Mutating a nanobody against CutA1

The starting design was a nanobody modelled against CutA1, a divalent ion tolerance protein, with all three CDR loops and part of its framework touching the target.

Target sequence: MEYKFVKFEVLIPEEYVEALREKVNAAGACRLGNYDNCLSYHPVKGFWRPLEGANPYLGEVGKIEEGEEVKAEFLCAREYVDEVVKAIREVHPYEEPMFFIIPLLNE

Starting nanobody: EVQLQASGGGLVQAGGSLRLSCAASRSISSFDSMGWYRQAPGKQRELVASITRAGNTVYPDSVKGRFAISRDNAENTVYLQMNSLKPEDTAVYYCNTYYIRPRQFWGQGTQVTVSS

The predicted pose of the binder on its target:
Amino acid sequence: MEYKFVKFEVLIPEEYVEALREKVNAAGACRLGNYDNCLSYHPVKGFWRPLEGANPYLGEVGKIEEGEEVKAEFLCAREYVDEVVKAIREVHPYEEPMFFIIPLLNE
Amino acid sequence: EVQLQASGGGLVQAGGSLRLSCAASRSISSFDSMGWYRQAPGKQRELVASITRAGNTVYPDSVKGRFAISRDNAENTVYLQMNSLKPEDTAVYYCNTYYIRPRQFWGQGTQVTVSS
Repeated sequence: MEYKFVKFEVLIPEEYVEALREKVNAAGACRLGNYDNCLSYHPVKGFWRPLEGANPYLGEVGKIEEGEEVKAEFLCAREYVDEVVKAIREVHPYEEPMFFIIPLLNE
Repeated sequence: EVQLQASGGGLVQAGGSLRLSCAASRSISSFDSMGWYRQAPGKQRELVASITRAGNTVYPDSVKGRFAISRDNAENTVYLQMNSLKPEDTAVYYCNTYYIRPRQFWGQGTQVTVSS
């Protein structure tokens, strides 16, 4: 299936949303017509359980923990996806950032 | 459990410098990231600097070029060097670790007051 744009959804602590917006916008995302820096976000709750190897300190399987973050969403032309992924990893406070890249049918 | 102890705050005149320290009760080399945050009266807590295990640093524009975060894995300590301080930098400064998702631990705050 051909696509020209993707939607990014990035789970990130709220304190990092401004830095995320700056970095991914500089990488070429967050464009809509004659606007840039187009990013929206909302609070989410989630569950995580660290497995052995998720952190050298842990050493064993952790417990299921509930947490709160935000989900940041933004548009990205296909040609910038690799640079945007790099930007996310450079700004994100966790070693295993959770984000989704969703191809879009609309143009 | 991780315990963080922040220190080094104080009163300084505008244009001056301070160095904050955050000592951890466990090896910091295993934390996903550590950071400094600040909260002025009546404002939300905001990110000031962070450093990942790989050494990537993040700074908001308000402090970029003036503040530098660093870590010393042998001392289990993260530092915030604050230069060219301005009155708007007055706040309680907190260190934290994003230890592993979703766990994070916070230190006690240290007051920084910048007089004009």

Residues are numbered sequentially along each chain, not by an antibody scheme. The nanobody's CDR1 lay against the target's loops around Asn55 and Pro93, while CDR2 and the framework met the helices bearing Tyr16 and Glu90. CDR3 reached toward the target's Trp48, Glu65 and Glu69. All structures were predicted, and each effect came from comparing computed interfaces, with nothing measured.

The first variant, Gln104Thr, changed a CDR3 residue with no stable target contact. Predicted affinity was much lower, and the complex could not be placed reliably. The contacts do not explain this, though a branched threonine may disturb the loop's shape.

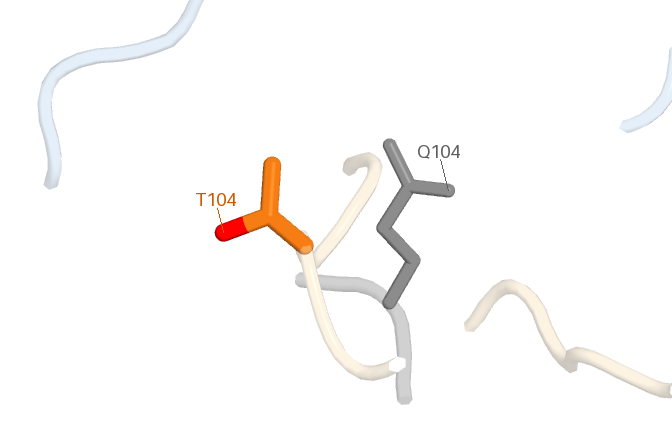
Gln104Thr laid onto the earlier pose, with the old side chain gray, the new one orange and no target residue (blue in these close-ups) near enough to draw. These views use one predicted model apiece and draw its polar contacts as dashes; the text counts only contacts that most of the models share.

Tyr99Val replaced a CDR3 residue that touched the target's Asn55 and Tyr57 and hydrogen-bonded to Asn55 through its backbone. The predicted effect was neutral. Valine kept only the Tyr57 contact, suggesting that a smaller hydrophobic group could suffice. The starting sequence remained the working design.

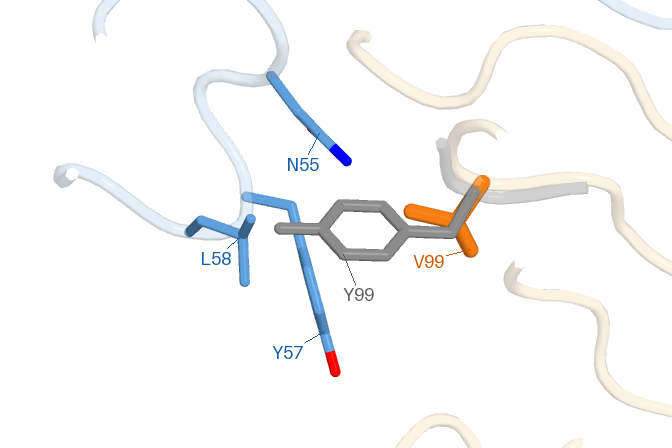
Tyr99Val with the target's Asn55, Tyr57 and Leu58.

Next door, Ile100Arg altered a side chain resting on the target's Pro50, Ala54 and Asn55. Predicted affinity stayed about level. Arginine kept Ala54 and hydrogen-bonded to the backbone of Gly53, perhaps offsetting the lost contacts.

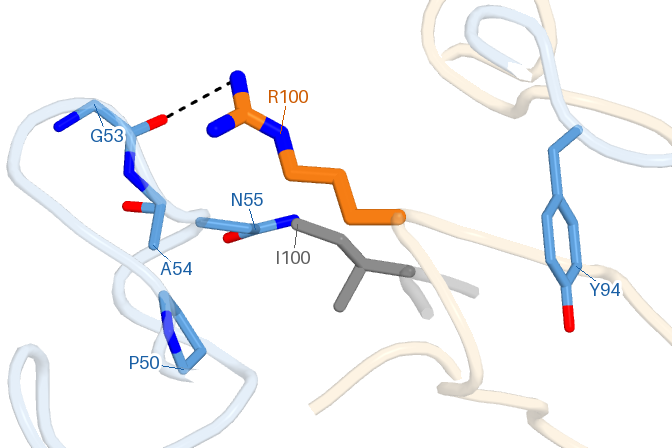
Ile100Arg with the target's Pro50, Gly53, Ala54 and Asn55.

In CDR1, Ser33Trp changed a serine that sat against the target's Pro93 and hydrogen-bonded to its backbone. The predicted effect was strongly negative. No dependable binding arrangement emerged, probably because the large ring could neither fit nor reproduce that bond.

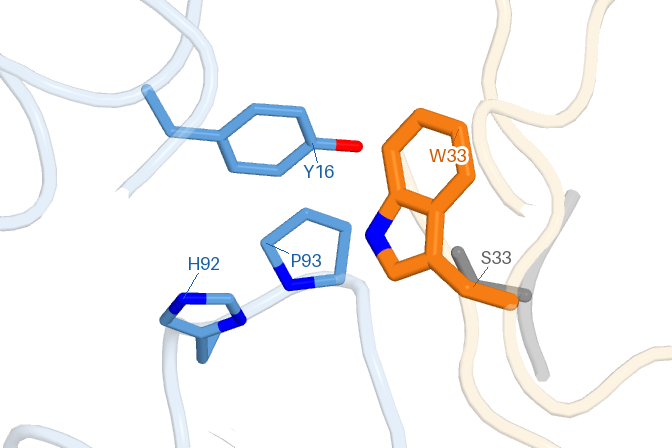
Ser33Trp laid onto the earlier pose, with the target's Tyr16, His92 and Pro93.

Ser33Phe put a different ring in the same spot beside Pro93. Predicted affinity was again far lower, and the placement uncertain. Together, these variants suggested a tight site suited to a small hydrogen-bond donor.

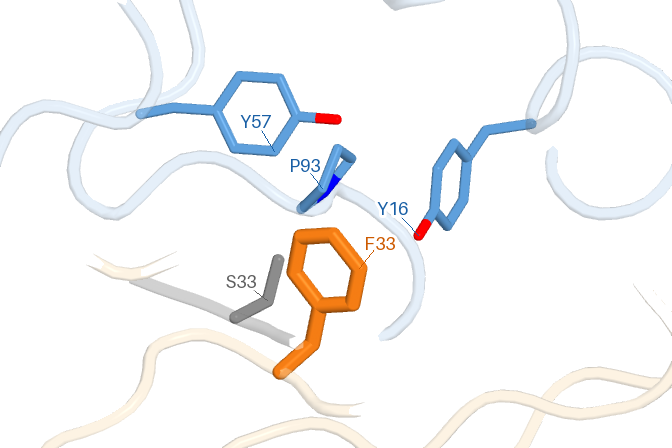
Ser33Phe with the target's Tyr16, Tyr57 and Pro93.

Phe31Glu replaced a CDR1 ring that only grazed the target's Asn55. Its predicted effect was sharply negative, leaving no trustworthy model of the complex. The phenylalanine may support CDR1 itself, and an added negative charge may also be unwelcome near this acidic target.

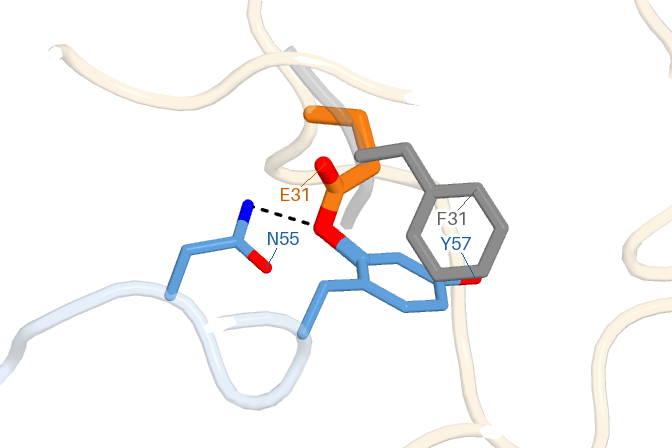
Phe31Glu with the target's Asn55 and Tyr57.

In CDR2, Arg53Ser shortened a side chain lying against the target's Glu95. Predicted affinity was essentially unchanged. Serine hardly reached Glu95, so that contact seemed dispensable.

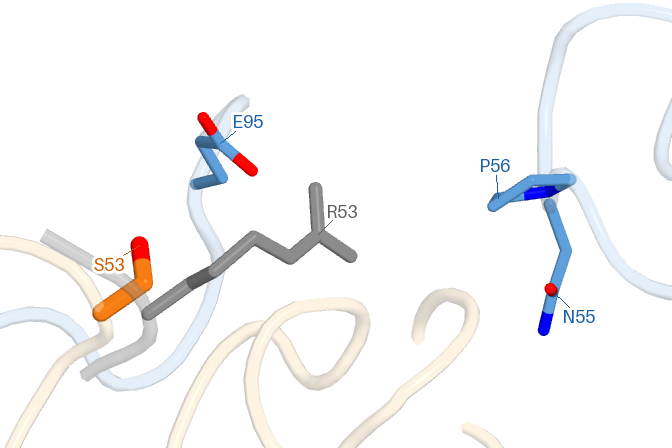
Arg53Ser with the target's Asn55, Pro56 and Glu95.

Asn56Val changed the CDR2 residue touching the target's Glu90. Predicted affinity came out lower. Valine still met Glu90, but the nanobody's Val58 lost the target's Val91, and its Ser30 and Asp32 lost hydrogen bonds. A polar residue may sit better beside the glutamate.

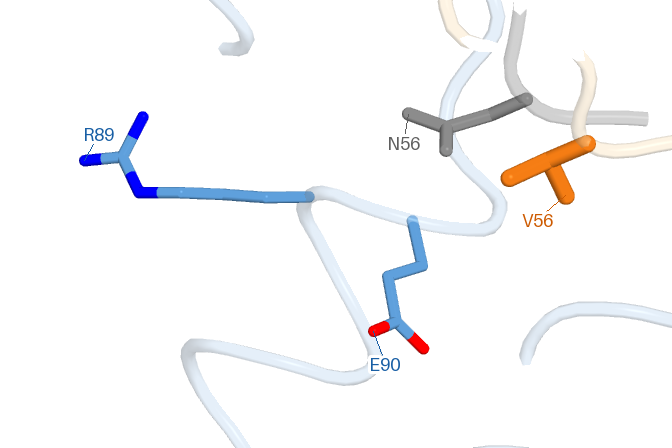
Asn56Val with the target's Arg89 and Glu90.

Ser50Gly removed a small CDR2 side chain that leaned on the target's Tyr16. The predicted effect was heavily negative, and the nanobody's position became uncertain. Glycine probably left a gap beside the ring or loosened the strand.

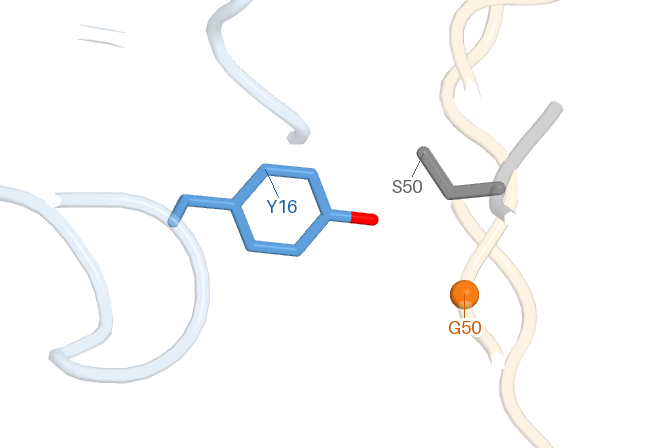
Ser50Gly with the target's Tyr16.

Tyr99Ser returned to the CDR3 residue against the target's Asn55 and Tyr57. Predicted affinity was much lower, with no convincing placement. Unlike valine, serine offers little hydrophobic surface to Tyr57, which may account for the difference.

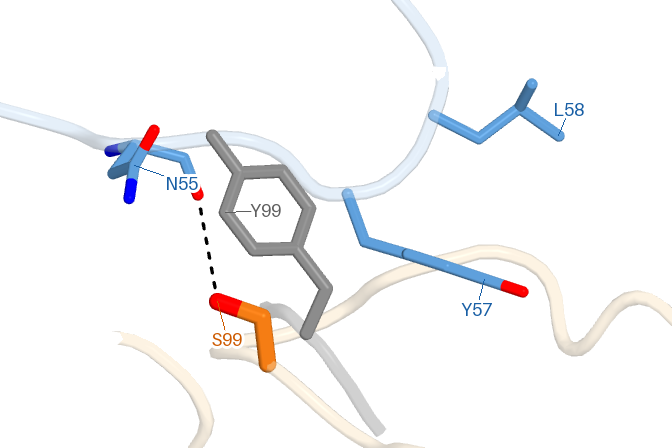
Tyr99Ser with the target's Asn55, Tyr57 and Leu58.

Pro102Gly replaced a CDR3 proline touching the target's Trp48, Glu65 and Gly67. Predicted affinity was higher, and this variant became the working design. Glycine only brushed Trp48 and Tyr94, and the nanobody's Arg101 lost its hydrogen bond to the backbone of the target's Glu96. The contacts do not explain the gain, but a freer backbone may have let the loop settle more comfortably.

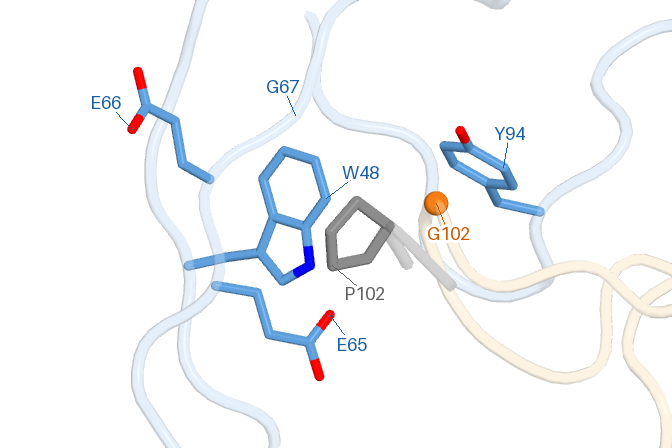
Pro102Gly with the target's Trp48, Glu65, Gly67 and Tyr94.

On that background, Tyr99His changed a residue that still touched the target's Tyr57 and hydrogen-bonded to Asn55 through its backbone. The predicted effect was strongly negative. Histidine hydrogen-bonded to Asn55 and met Leu58 but left Tyr57. Of the residues tried here, the tolerated ones both kept a hydrophobic contact with Tyr57, which may be what this position needs.

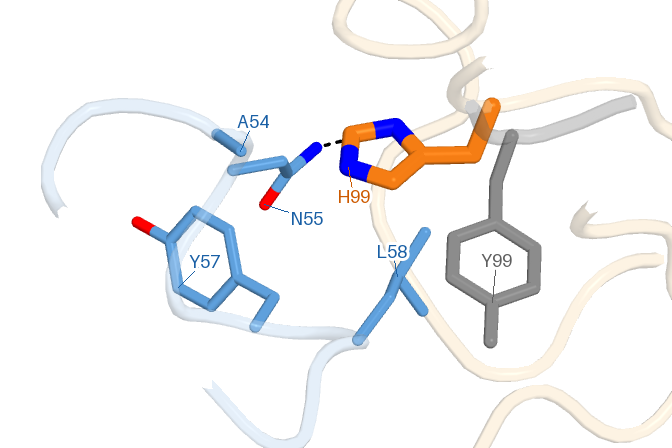
Tyr99His with the target's Asn55, Tyr57 and Leu58.

Phe105Gly removed a CDR3 ring that had no lasting contact with the target. Predicted affinity was far lower. Glycine made no stable contact either, but the interface shifted, and the nanobody's Arg53 and Asn56 lost the target's Glu95 and Glu90. The ring probably braced the loop from within.

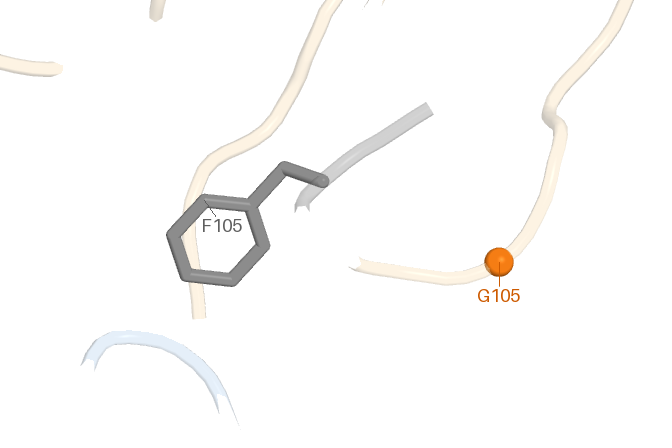
Phe105Gly with the old binder laid onto the new pose and no target residue near enough to draw.

Tyr98Arg swapped a CDR3 ring set against the target's Pro13, Pro93 and Tyr94. The predicted effect was about neutral. Arginine kept both prolines and formed a salt bridge with Glu15, plausibly compensating for the loss of Tyr94. The working design kept its tyrosine.

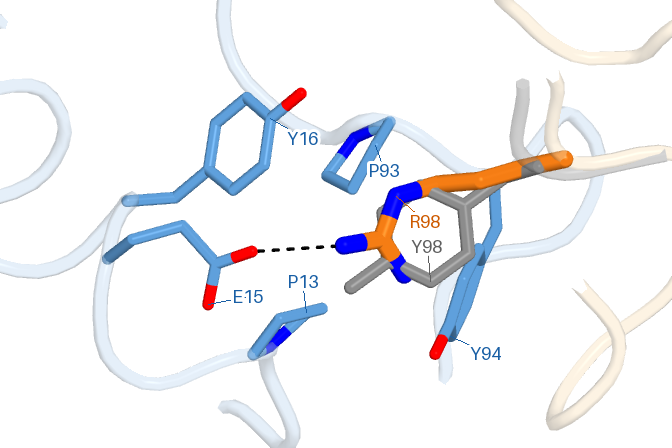
Tyr98Arg with the target's Pro13, Glu15, Pro93 and Tyr94.

Val58Ala trimmed the CDR2 side chain that met the target's Val91. Predicted affinity ended up much lower. Alanine lost Val91 and only skimmed Ala19, so it was probably too short to fill this hydrophobic spot.

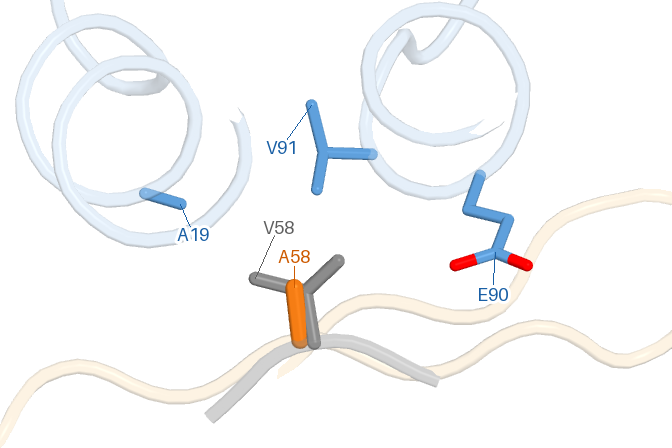
Val58Ala with the target's Ala19, Glu90 and Val91.

Ile100Gln changed the CDR3 residue that now touched the target's Pro50, Ala54, Asn55 and Leu58. The predicted effect was positive, and the mutation joined the working design. Glutamine kept Pro50 and Asn55 and hydrogen-bonded to Trp48 through its backbone. Elsewhere, the nanobody's Tyr37 moved its hydrogen bond from the target's Tyr16 to Glu15, and its Ser50 gained one to Tyr16. Arginine had been neutral on the earlier background, so polarity alone seems insufficient, and the gain may reflect how the loop was seated.

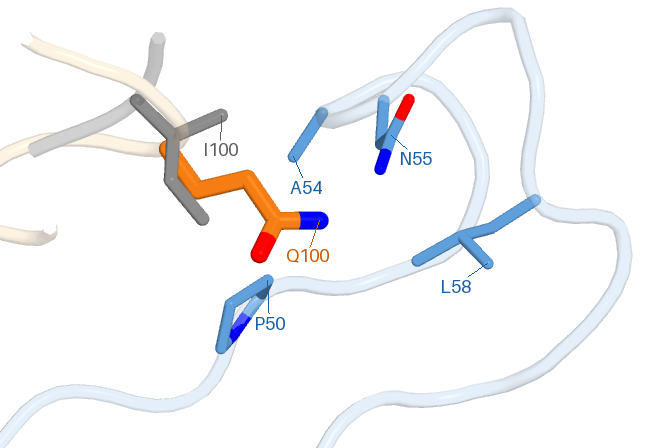
Ile100Gln with the target's Pro50, Ala54, Asn55 and Leu58.

The best design overall was Pro102Gly + Ile100Gln. Its predicted affinity was far higher than that of the start, although the modelled interface was only moderately confident.

Final nanobody: EVQLQASGGGLVQAGGSLRLSCAASRSISSFDSMGWYRQAPGKQRELVASITRAGNTVYPDSVKGRFAISRDNAENTVYLQMNSLKPEDTAVYYCNTYYQRGRQFWGQGTQVTVSS

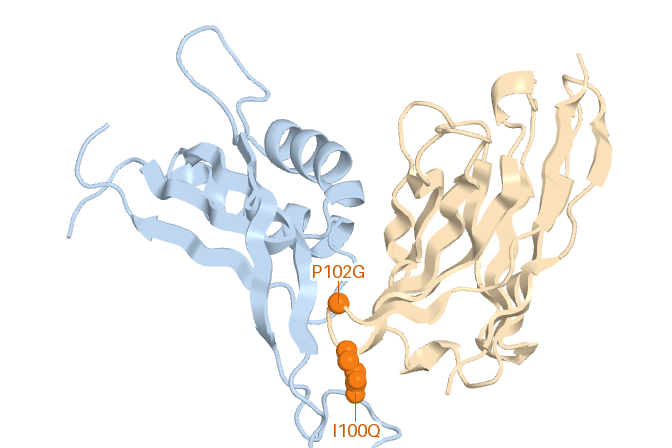
The final complex, with the target pale blue, the nanobody pale orange and the side chains that differ from the start as orange spheres.

Against this target, the predictions favor small serines at binder positions 33 and 50, facing the target's Pro93 and Tyr16, and valine at 58 to reach Val91. Position 56 preferred asparagine to valine beside the target's Glu90. In CDR3, they favor glutamine at 100 together with glycine at 102, and accept tyrosine or arginine at 98. Position 99 tolerated tyrosine or valine, though it had no listed part in the final interface. The binder's Arg101 and Arg103 formed modelled salt bridges with the target's Glu69 and Glu65, but neither was tested by mutation.

The predictions argue against bulky rings at 33, smaller residues at 50 or 58, and serine or histidine at 99. They also favor keeping the binder's Phe31, Gln104 and Phe105, which hardly met the target but may hold its loops in shape.